# Fitting a nanobody to ribosomal protein L7Ae

The target is ribosomal protein L7Ae from Bacillota, or possibly one domain of it: MDSKEKLLGTLGLCQRAGKLKSGEFAVLEAIRKKTAIMVIVSNDASDNTKKEFSDKCSYYKVPIYFYGTMDELGHAIGKDVRTSLAITDAGFAKTLIKNLLSEKSTEEM

The starting nanobody is: EVQLLESGGGEVQPGGSLRLSCAASGFIFEISFMSWYRQAPGKQREWVSEISNLGTTKYAESVKGRFTISRDNAKNTLYLQMSSLRAEDTAVYYCAKHNAGSIDEDDYHWGQGTLVTVKP

In silico complex, binder last:
Amino acid sequence: MDSKEKLLGTLGLCQRAGKLKSGEFAVLEAIRKKTAIMVIVSNDASDNTKKEFSDKCSYYKVPIYFYGTMDELGHAIGKDVRTSLAITDAGFAKTLIKNLLSEKSTEEM
Amino acid sequence: EVQLLESGGGEVQPGGSLRLSCAASGFIFEISFMSWYRQAPGKQREWVSEISNLGTTKYAESVKGRFTISRDNAKNTLYLQMSSLRAEDTAVYYCAKHNAGSIDEDDYHWGQGTLVTVKP
Repeated sequence: MDSKEKLLGTLGLCQRAGKLKSGEFAVLEAIRKKTAIMVIVSNDASDNTKKEFSDKCSYYKVPIYFYGTMDELGHAIGKDVRTSLAITDAGFAKTLIKNLLSEKSTEEM
Repeated sequence: EVQLLESGGGEVQPGGSLRLSCAASGFIFEISFMSWYRQAPGKQREWVSEISNLGTTKYAESVKGRFTISRDNAKNTLYLQMSSLRAEDTAVYYCAKHNAGSIDEDDYHWGQGTLVTVKP
């Protein structure tokens, strides 16, 4: 099973457990309220969107990752397109990060 | 358990250089925001620099252009390269690990500190 399948599946589980916020407003709110443990932004989000989330996550010290497409992120959580996700649970965040780091290592071979 | 071990402090003349290291263990280093703080005798602890999980750096105005924060994710080590040192840089320097979603310094994990003394 590849790390992309594991990561996207974990996003689905996180959504079903009520530990994920999606959509620009909800994710920015989660960052501001200090409930976001990590943020994922799609690679195909606009430069303005990427900058906005990068700046906000930097201010609030929230890890940010750029991953997948908005279609992939949306479908993983049972929705249409989504440019941004906030994970609000440390356990899910740890699993997602492990998968993100594993995929990066494989890509760089 | 989170452990942070600073090293590289010592005495140096004004204009000199030092490189501080912070060996990290007990957490996934490469995803963490990491910072350097310092505390001069009789003063409150102050922020010096930070580096994000993506490697983006920020600096206090007092150290911009003189200090460089960096990280080596393969070695789980945070660095602070200090150049053009001045008497006011004399302080105990602390490595800090941020907890995701918290900007409260009371929630950070702190090292024991390493003393930097700039003597004219």

Residues are numbered sequentially along each chain, not by an antibody scheme. The target site runs from a helix (Cys57 to Tyr60) through a loop (Lys61 to Pro63) into a strand (Ile64 to Phe66), flanked by Lys34, Ala36, Ile37 and the helical Lys94, Ile97 and Leu101. All structures and effects on binding here are computed, not measured. Each design edits the baseline, the best sequence so far.

## CDR1 and CDR3 around the site

What comes of changing phenylalanine 29 to leucine, isoleucine 31 to valine, threonine 57 to alanine and isoleucine 103 to serine? Binder Ile31 rests on target Ile97, and binder Ile103 on target Tyr60 and Lys61; the other two lack steady contacts.

Predicted binding is essentially unchanged, so the baseline stays. Val31 adds target Leu101, which binder Glu30 releases, while Ser103 trades packing for a hydrogen bond to target Lys34. These exchanges may cancel out.

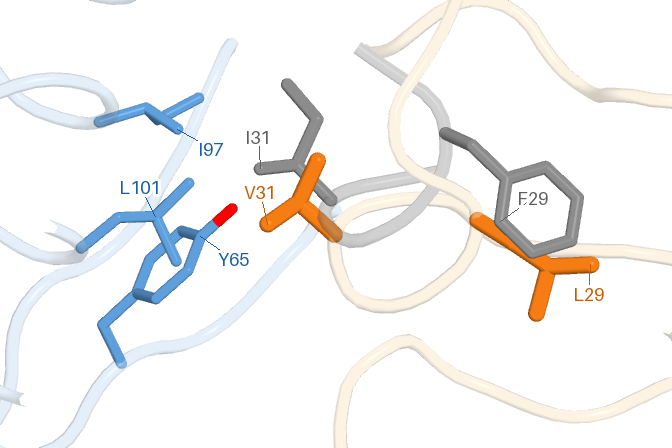
Isoleucine 31 to valine and phenylalanine 29 to leucine (old side chains gray, new orange), with target Tyr65, Ile97 and Leu101 in blue. Each close-up shows one of several predicted models, with close polar atoms joined by dashes; only those that persist from model to model count as bonds in the text.

What about phenylalanine 33 to methionine, asparagine 53 to aspartate, glycine 101 to arginine and isoleucine 103 to leucine? Phe33 covers target Ser58, Lys61 and Val62, and Asn53 meets target Pro63 and hydrogen-bonds to the Ile64 backbone. Gly101 grazes target Tyr60 and Lys61, where binder Ile103 also sits.

Predicted binding is reduced, and no reliable pose emerges. Aspartate cannot donate a hydrogen bond as asparagine can, but any of these edits could be responsible.

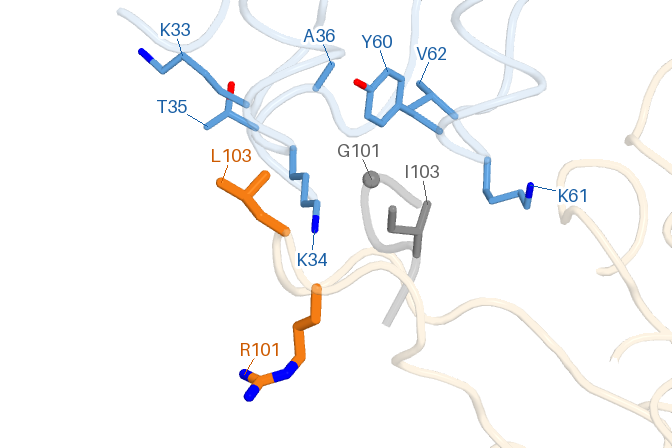
Isoleucine 103 to leucine and glycine 101 to arginine, overlaid on the baseline pose with target Lys34, Tyr60 and Lys61.

How does isoleucine 31 to methionine fare with serine 52 to asparagine? Ile31 touches target Ile97, while Ser52 has no regular partner.

This design is predicted to bind better and becomes the baseline. Met31 reaches both Pro63 and Ile97 on the target, perhaps because its longer nonpolar chain can span them, though Asn52 may contribute without steady contact. Binder Ile28 picks up target Lys94, and binder Ile103 loses target Tyr60.

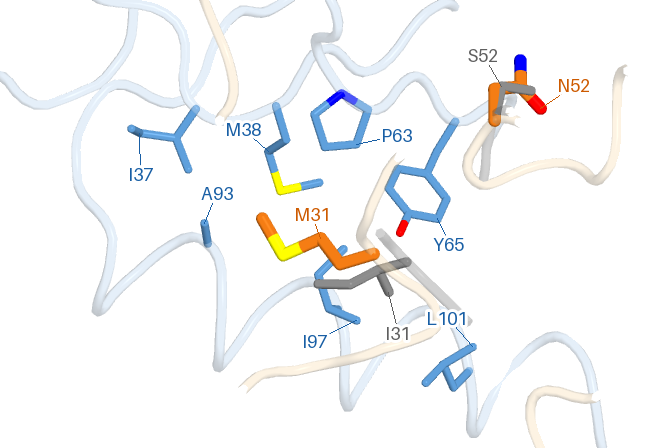
Isoleucine 31 to methionine and serine 52 to asparagine, with target Pro63 and Ile97.

What follows from isoleucine 28 to methionine, methionine 31 to tyrosine, phenylalanine 33 to methionine and asparagine 53 to valine? The old residues engage target Lys94, Ile97 and the stretch from Ser58 to Ile64.

The predicted loss is large, and the nanobody cannot be placed with confidence. Valine cannot reproduce asparagine's side-chain hydrogen bonding, one of several possible causes.

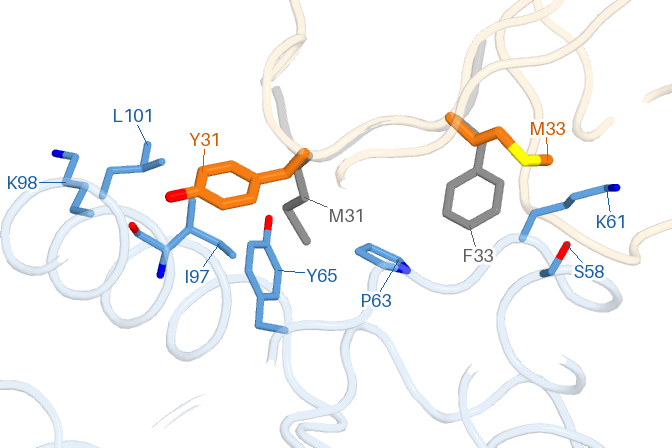
Methionine 31 to tyrosine and phenylalanine 33 to methionine, overlaid on the baseline pose with target Lys61, Pro63 and Ile97.

And glutamate 30 to aspartate with phenylalanine 33 to methionine? Glu30 leans on target Leu101, and Phe33 on the target's helix end and loop.

Predicted binding is sharply reduced, leaving the pose uncertain. Aspartate may be too short, or flexible methionine may fit the loop poorly.

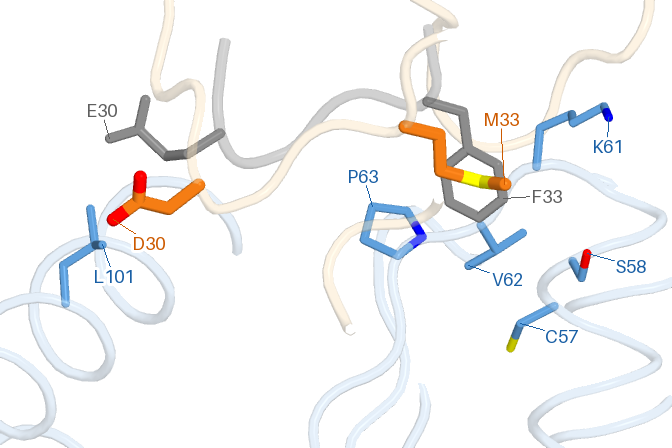
Phenylalanine 33 to methionine and glutamate 30 to aspartate, with target Ser58, Lys61 and Leu101.

## The strand and the backbone at target Tyr60

What do leucine 54 to isoleucine and glycine 101 to arginine do? Leu54 lies against target Ile64 and Phe66, and in this baseline Gly101 shares a backbone-to-backbone hydrogen bond with target Tyr60.

They are predicted to weaken binding greatly, with no dependable pose. Such a close backbone approach probably leaves little room for arginine.

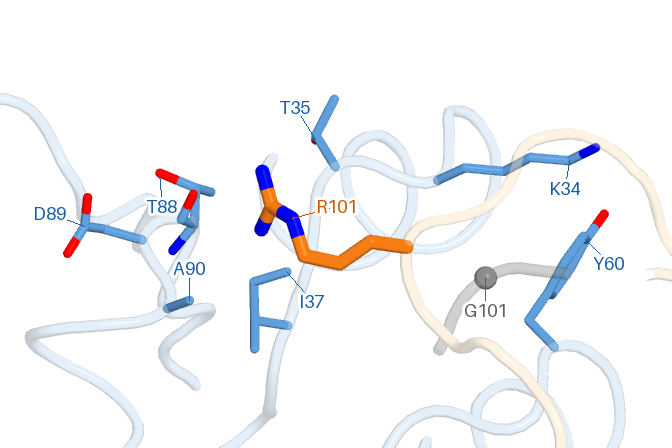
Glycine 101 to arginine, overlaid on the baseline pose with target Lys34, Ile37 and Tyr60.

How about glutamate 30 to isoleucine and histidine 98 to tyrosine? The old side chains touch target Leu101 and Lys61, respectively.

The design is predicted to bind worse. Both contacts persist, and binder Tyr98 and Tyr108 gain hydrogen bonds to target Lys34 and Lys61. However, binder Gly101 loses its backbone bond, and binder Met31 and Ile103 let go of target Pro63 and Tyr59. The new bonds apparently fail to compensate.

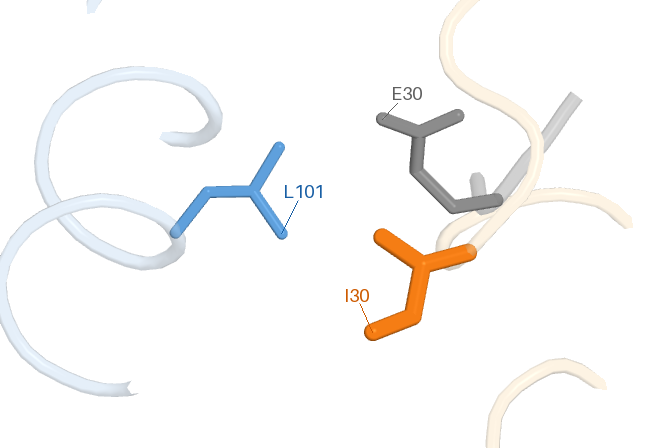
Glutamate 30 to isoleucine, with target Leu101.

What if asparagine 53 goes to methionine and glycine 101 to phenylalanine? Both old residues hydrogen-bond to the target's backbone, at Ile64 and Tyr60.

A large predicted loss follows, without a trustworthy pose. Removing an amide and adding a bulky ring may disrupt both bonds.

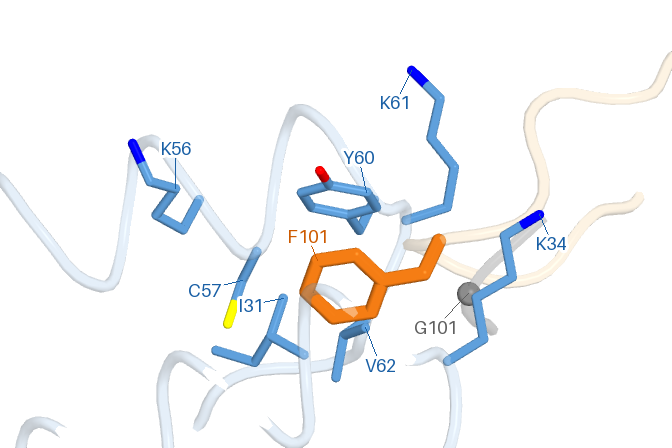
Glycine 101 to phenylalanine, overlaid on the baseline pose with target Tyr60, Lys61 and Val62.

## Around the target's Lys61 loop

What is the effect of phenylalanine 33 to glutamine with isoleucine 103 to methionine? Phe33 covers target Ser58, Lys61 and Val62, while Ile103 now meets target Tyr59.

Predicted binding is greatly reduced, and placement is uncertain. Polar glutamine may be a poor substitute for a hydrophobic surface.

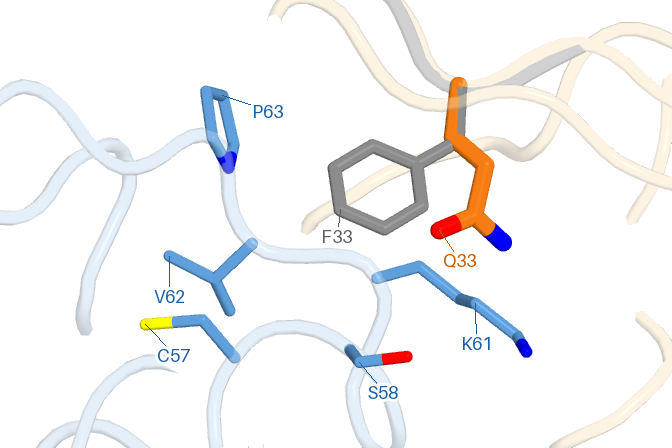
Phenylalanine 33 to glutamine, overlaid on the baseline pose with target Ser58, Lys61 and Val62.

How does phenylalanine 33 to valine, at that same patch, combine with serine 102 to isoleucine? Ser102 only brushes target Tyr60 and Lys61.

This design is predicted to bind far worse and has no settled pose. Valine may lack reach, or isoleucine may crowd CDR3.

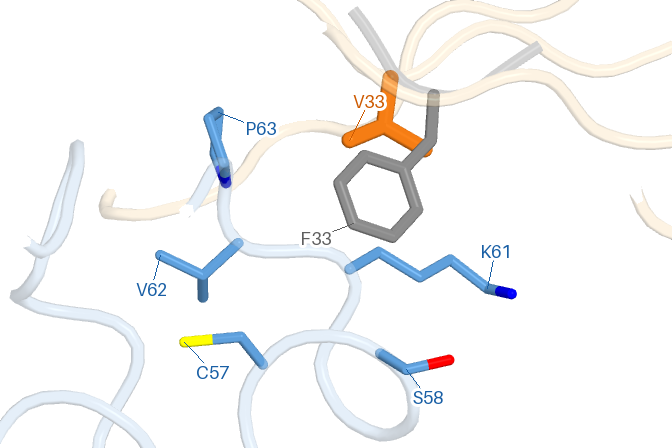
Phenylalanine 33 to valine, with target Ser58, Lys61 and Val62.

What happens with asparagine 53 to serine and alanine 100 to valine? Asn53 bonds to target Ile64, and Ala100 lightly touches target Ile37, Pro63 and their neighbours.

The pair is predicted to weaken binding severely, leaving the contacts unresolved. Serine may be too short to reach the strand, and branched valine may fit awkwardly.

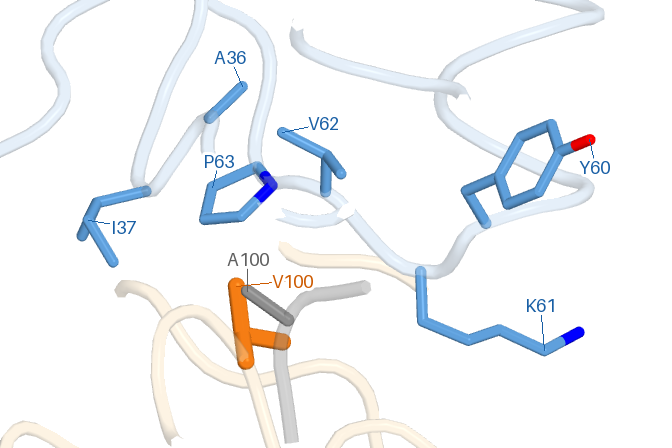
Alanine 100 to valine, overlaid on the baseline pose with target Ile37, Val62 and Pro63.

What of methionine 31 to isoleucine with alanine 100 to proline? Met31 bridges target Pro63 and Ile97, whereas Ala100 makes only glancing contacts.

Predicted binding is reduced. Pro100 settles against target Ile37 and Pro63, but Ile31 reaches only target Ile97, and binder Ile28 loses target Lys94. The contacts suggest that the cost lies in CDR1.

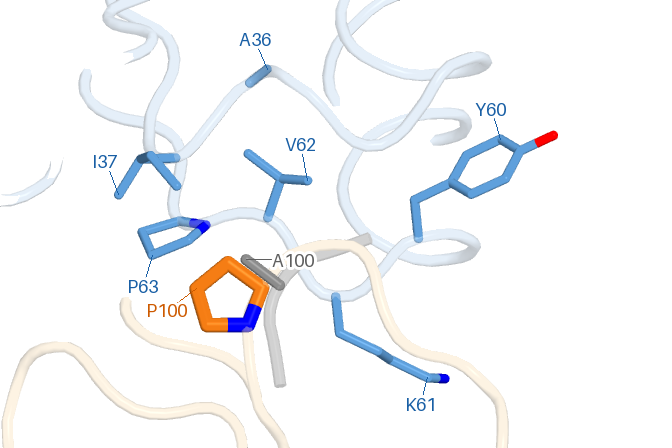
Alanine 100 to proline, with target Ile37 and Pro63.

How do phenylalanine 33 to glutamate, asparagine 53 to serine, leucine 54 to isoleucine and serine 102 to glutamate fare? The first three line the target between Ser58 and Phe66, and Ser102 skims target Tyr60 and Lys61.

They bring a large predicted loss and no credible pose. Burying a charge at binder position 33 could be costly, even near a lysine.

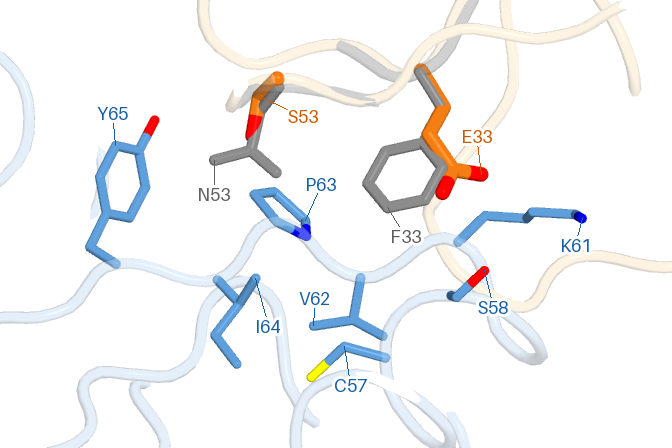
Phenylalanine 33 to glutamate and asparagine 53 to serine, overlaid on the baseline pose with target Lys61, Pro63 and Ile64.

And glutamate 30 to aspartate, phenylalanine 33 to histidine, glycine 101 to proline and isoleucine 103 to proline? Their target partners include Leu101, Lys61, Tyr60 and Tyr59, respectively.

Predicted binding is steeply reduced, with the pose in doubt. The prolines may bend CDR3 away from its backbone bond, and histidine adds polarity to a packing position.

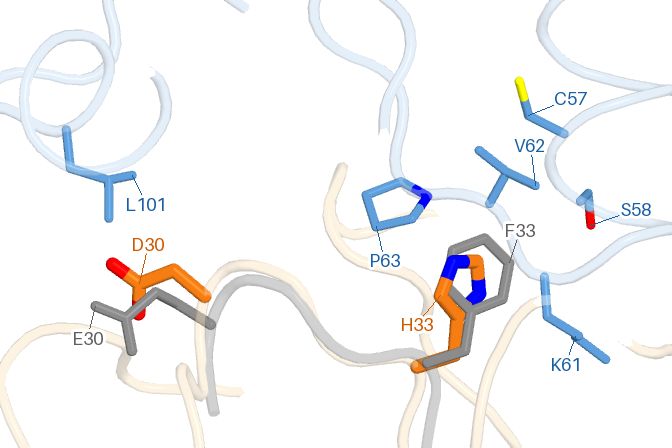
Phenylalanine 33 to histidine and glutamate 30 to aspartate, with target Ser58, Lys61 and Leu101.

## CDR3 and its surroundings

What results from lysine 58 to asparagine with glycine 101 to isoleucine? Binder Lys58 hydrogen-bonds to target Ser58, and binder Gly101 to target Tyr60.

The design is predicted to bind much worse and cannot be positioned reliably. Crowding where glycine sat is again plausible, though the lysine's bond may also matter.

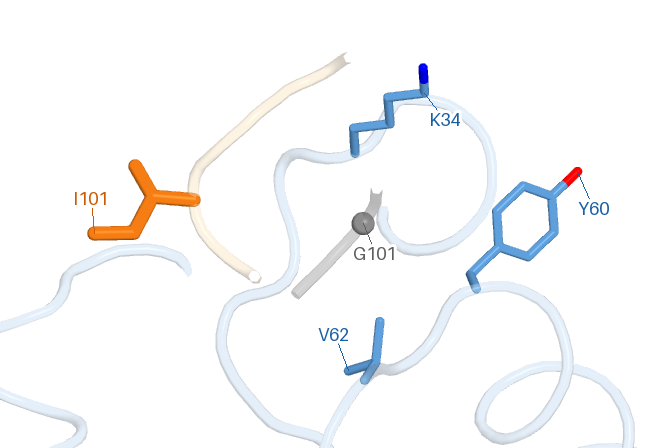
Glycine 101 to isoleucine, overlaid on the baseline pose with target Lys34, Tyr60 and Val62.

What about serine 102 to alanine and aspartate 107 to glutamate? Ser102 grazes target Tyr60 and Lys61, and Asp107 has no lasting contact.

The predicted gain is large, and both edits enter the baseline. Ala102 keeps the same light touch, and Glu107 just reaches target Lys34. Binder Ala100 and Ile103 gain packing against target Ile37 and Tyr60. Better seating of CDR3 or charge attraction may help, but these modest changes do not fully explain the gain.

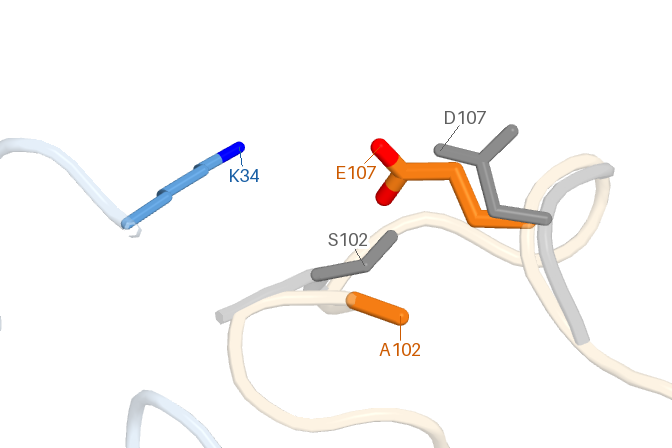
Serine 102 to alanine and aspartate 107 to glutamate, with target Lys34.

Where do lysine 58 to tyrosine, histidine 98 to glutamine, alanine 100 to tyrosine and glycine 101 to glutamine lead? In order, the old residues contact target Ser58, Lys61, Ile37 with Val62, and Tyr60.

Predicted binding is heavily reduced, and no convincing pose remains. Added bulk at binder positions 100 and 101 may hold CDR3 off the target.

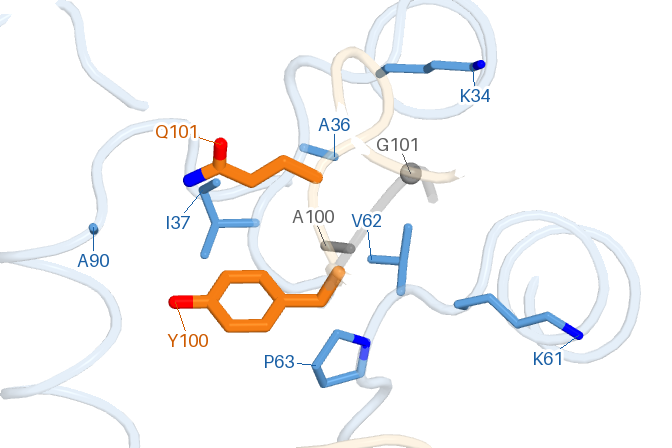
Alanine 100 to tyrosine and glycine 101 to glutamine, overlaid on the baseline pose with target Lys34, Ile37 and Val62.

What comes of serine 32 to valine, phenylalanine 33 to leucine, asparagine 99 to serine and alanine 100 to proline? Ser32 has no steady partner, and Asn99 brushes target Tyr60 and Lys61. Phe33 covers target Ser58, Lys61 and Val62, while Ala100 meets target Ile37 and Val62.

Predicted binding is improved, and these edits are kept. Leu33 lies against target Lys61 and Pro63, while contacts at the other edited positions hold steady. Binder Glu50 exchanges packing against target Lys61 for a hydrogen bond to target Ser58, and binder Met31 loses target Pro63. Leucine may preserve hydrophobic cover while proline stiffens CDR3, but no edit can be credited alone.

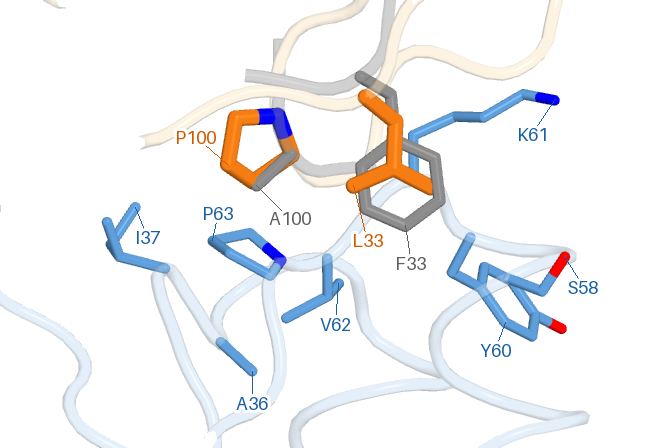
Alanine 100 to proline and phenylalanine 33 to leucine, with target Ile37, Lys61, Val62 and Pro63.

## The whole interface

That last design is the best overall, predicted to bind far better than the start: EVQLLESGGGEVQPGGSLRLSCAASGFIFEMVLMSWYRQAPGKQREWVSEINNLGTTKYAESVKGRFTISRDNAKNTLYLQMSSLRAEDTAVYYCAKHSPGAIDEDEYHWGQGTLVTVKP

It carries Met31, Val32, Leu33, Asn52, Ser99, Pro100, Ala102 and Glu107.

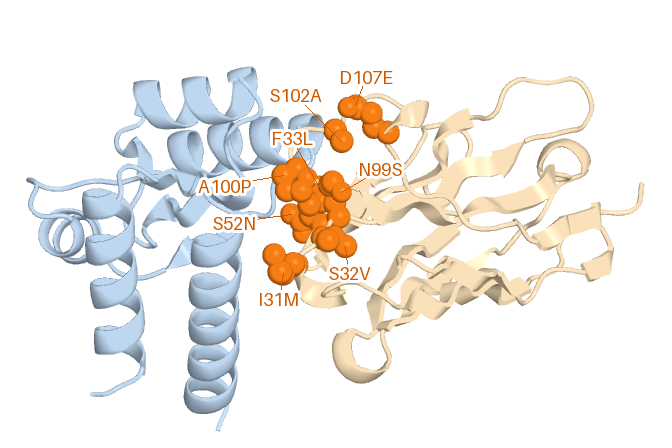
The final complex, with the target pale blue, the binder pale orange and side chains that differ from the start as orange spheres.

The predictions favor hydrophobic packing around hydrogen bonds to the target's backbone. Binder Asn53 and Gly101 supply those bonds, while binder Glu50 forms a salt bridge with target Lys61 and binder His98 rests against it. The binder's nonpolar Ile28, Met31, Leu54 and Ile103 provide packing, joined by Glu30, phenylalanine or leucine at 33, and compact alanine or proline at 100. Binder Ala102 and Glu107 are favored as a pair.

The predictions disfavor replacing binder Gly101 or Asn53, putting valine or tyrosine at 100, and using methionine, valine or a polar residue at 33. Because every design combines edits, each of these preferences remains an inference.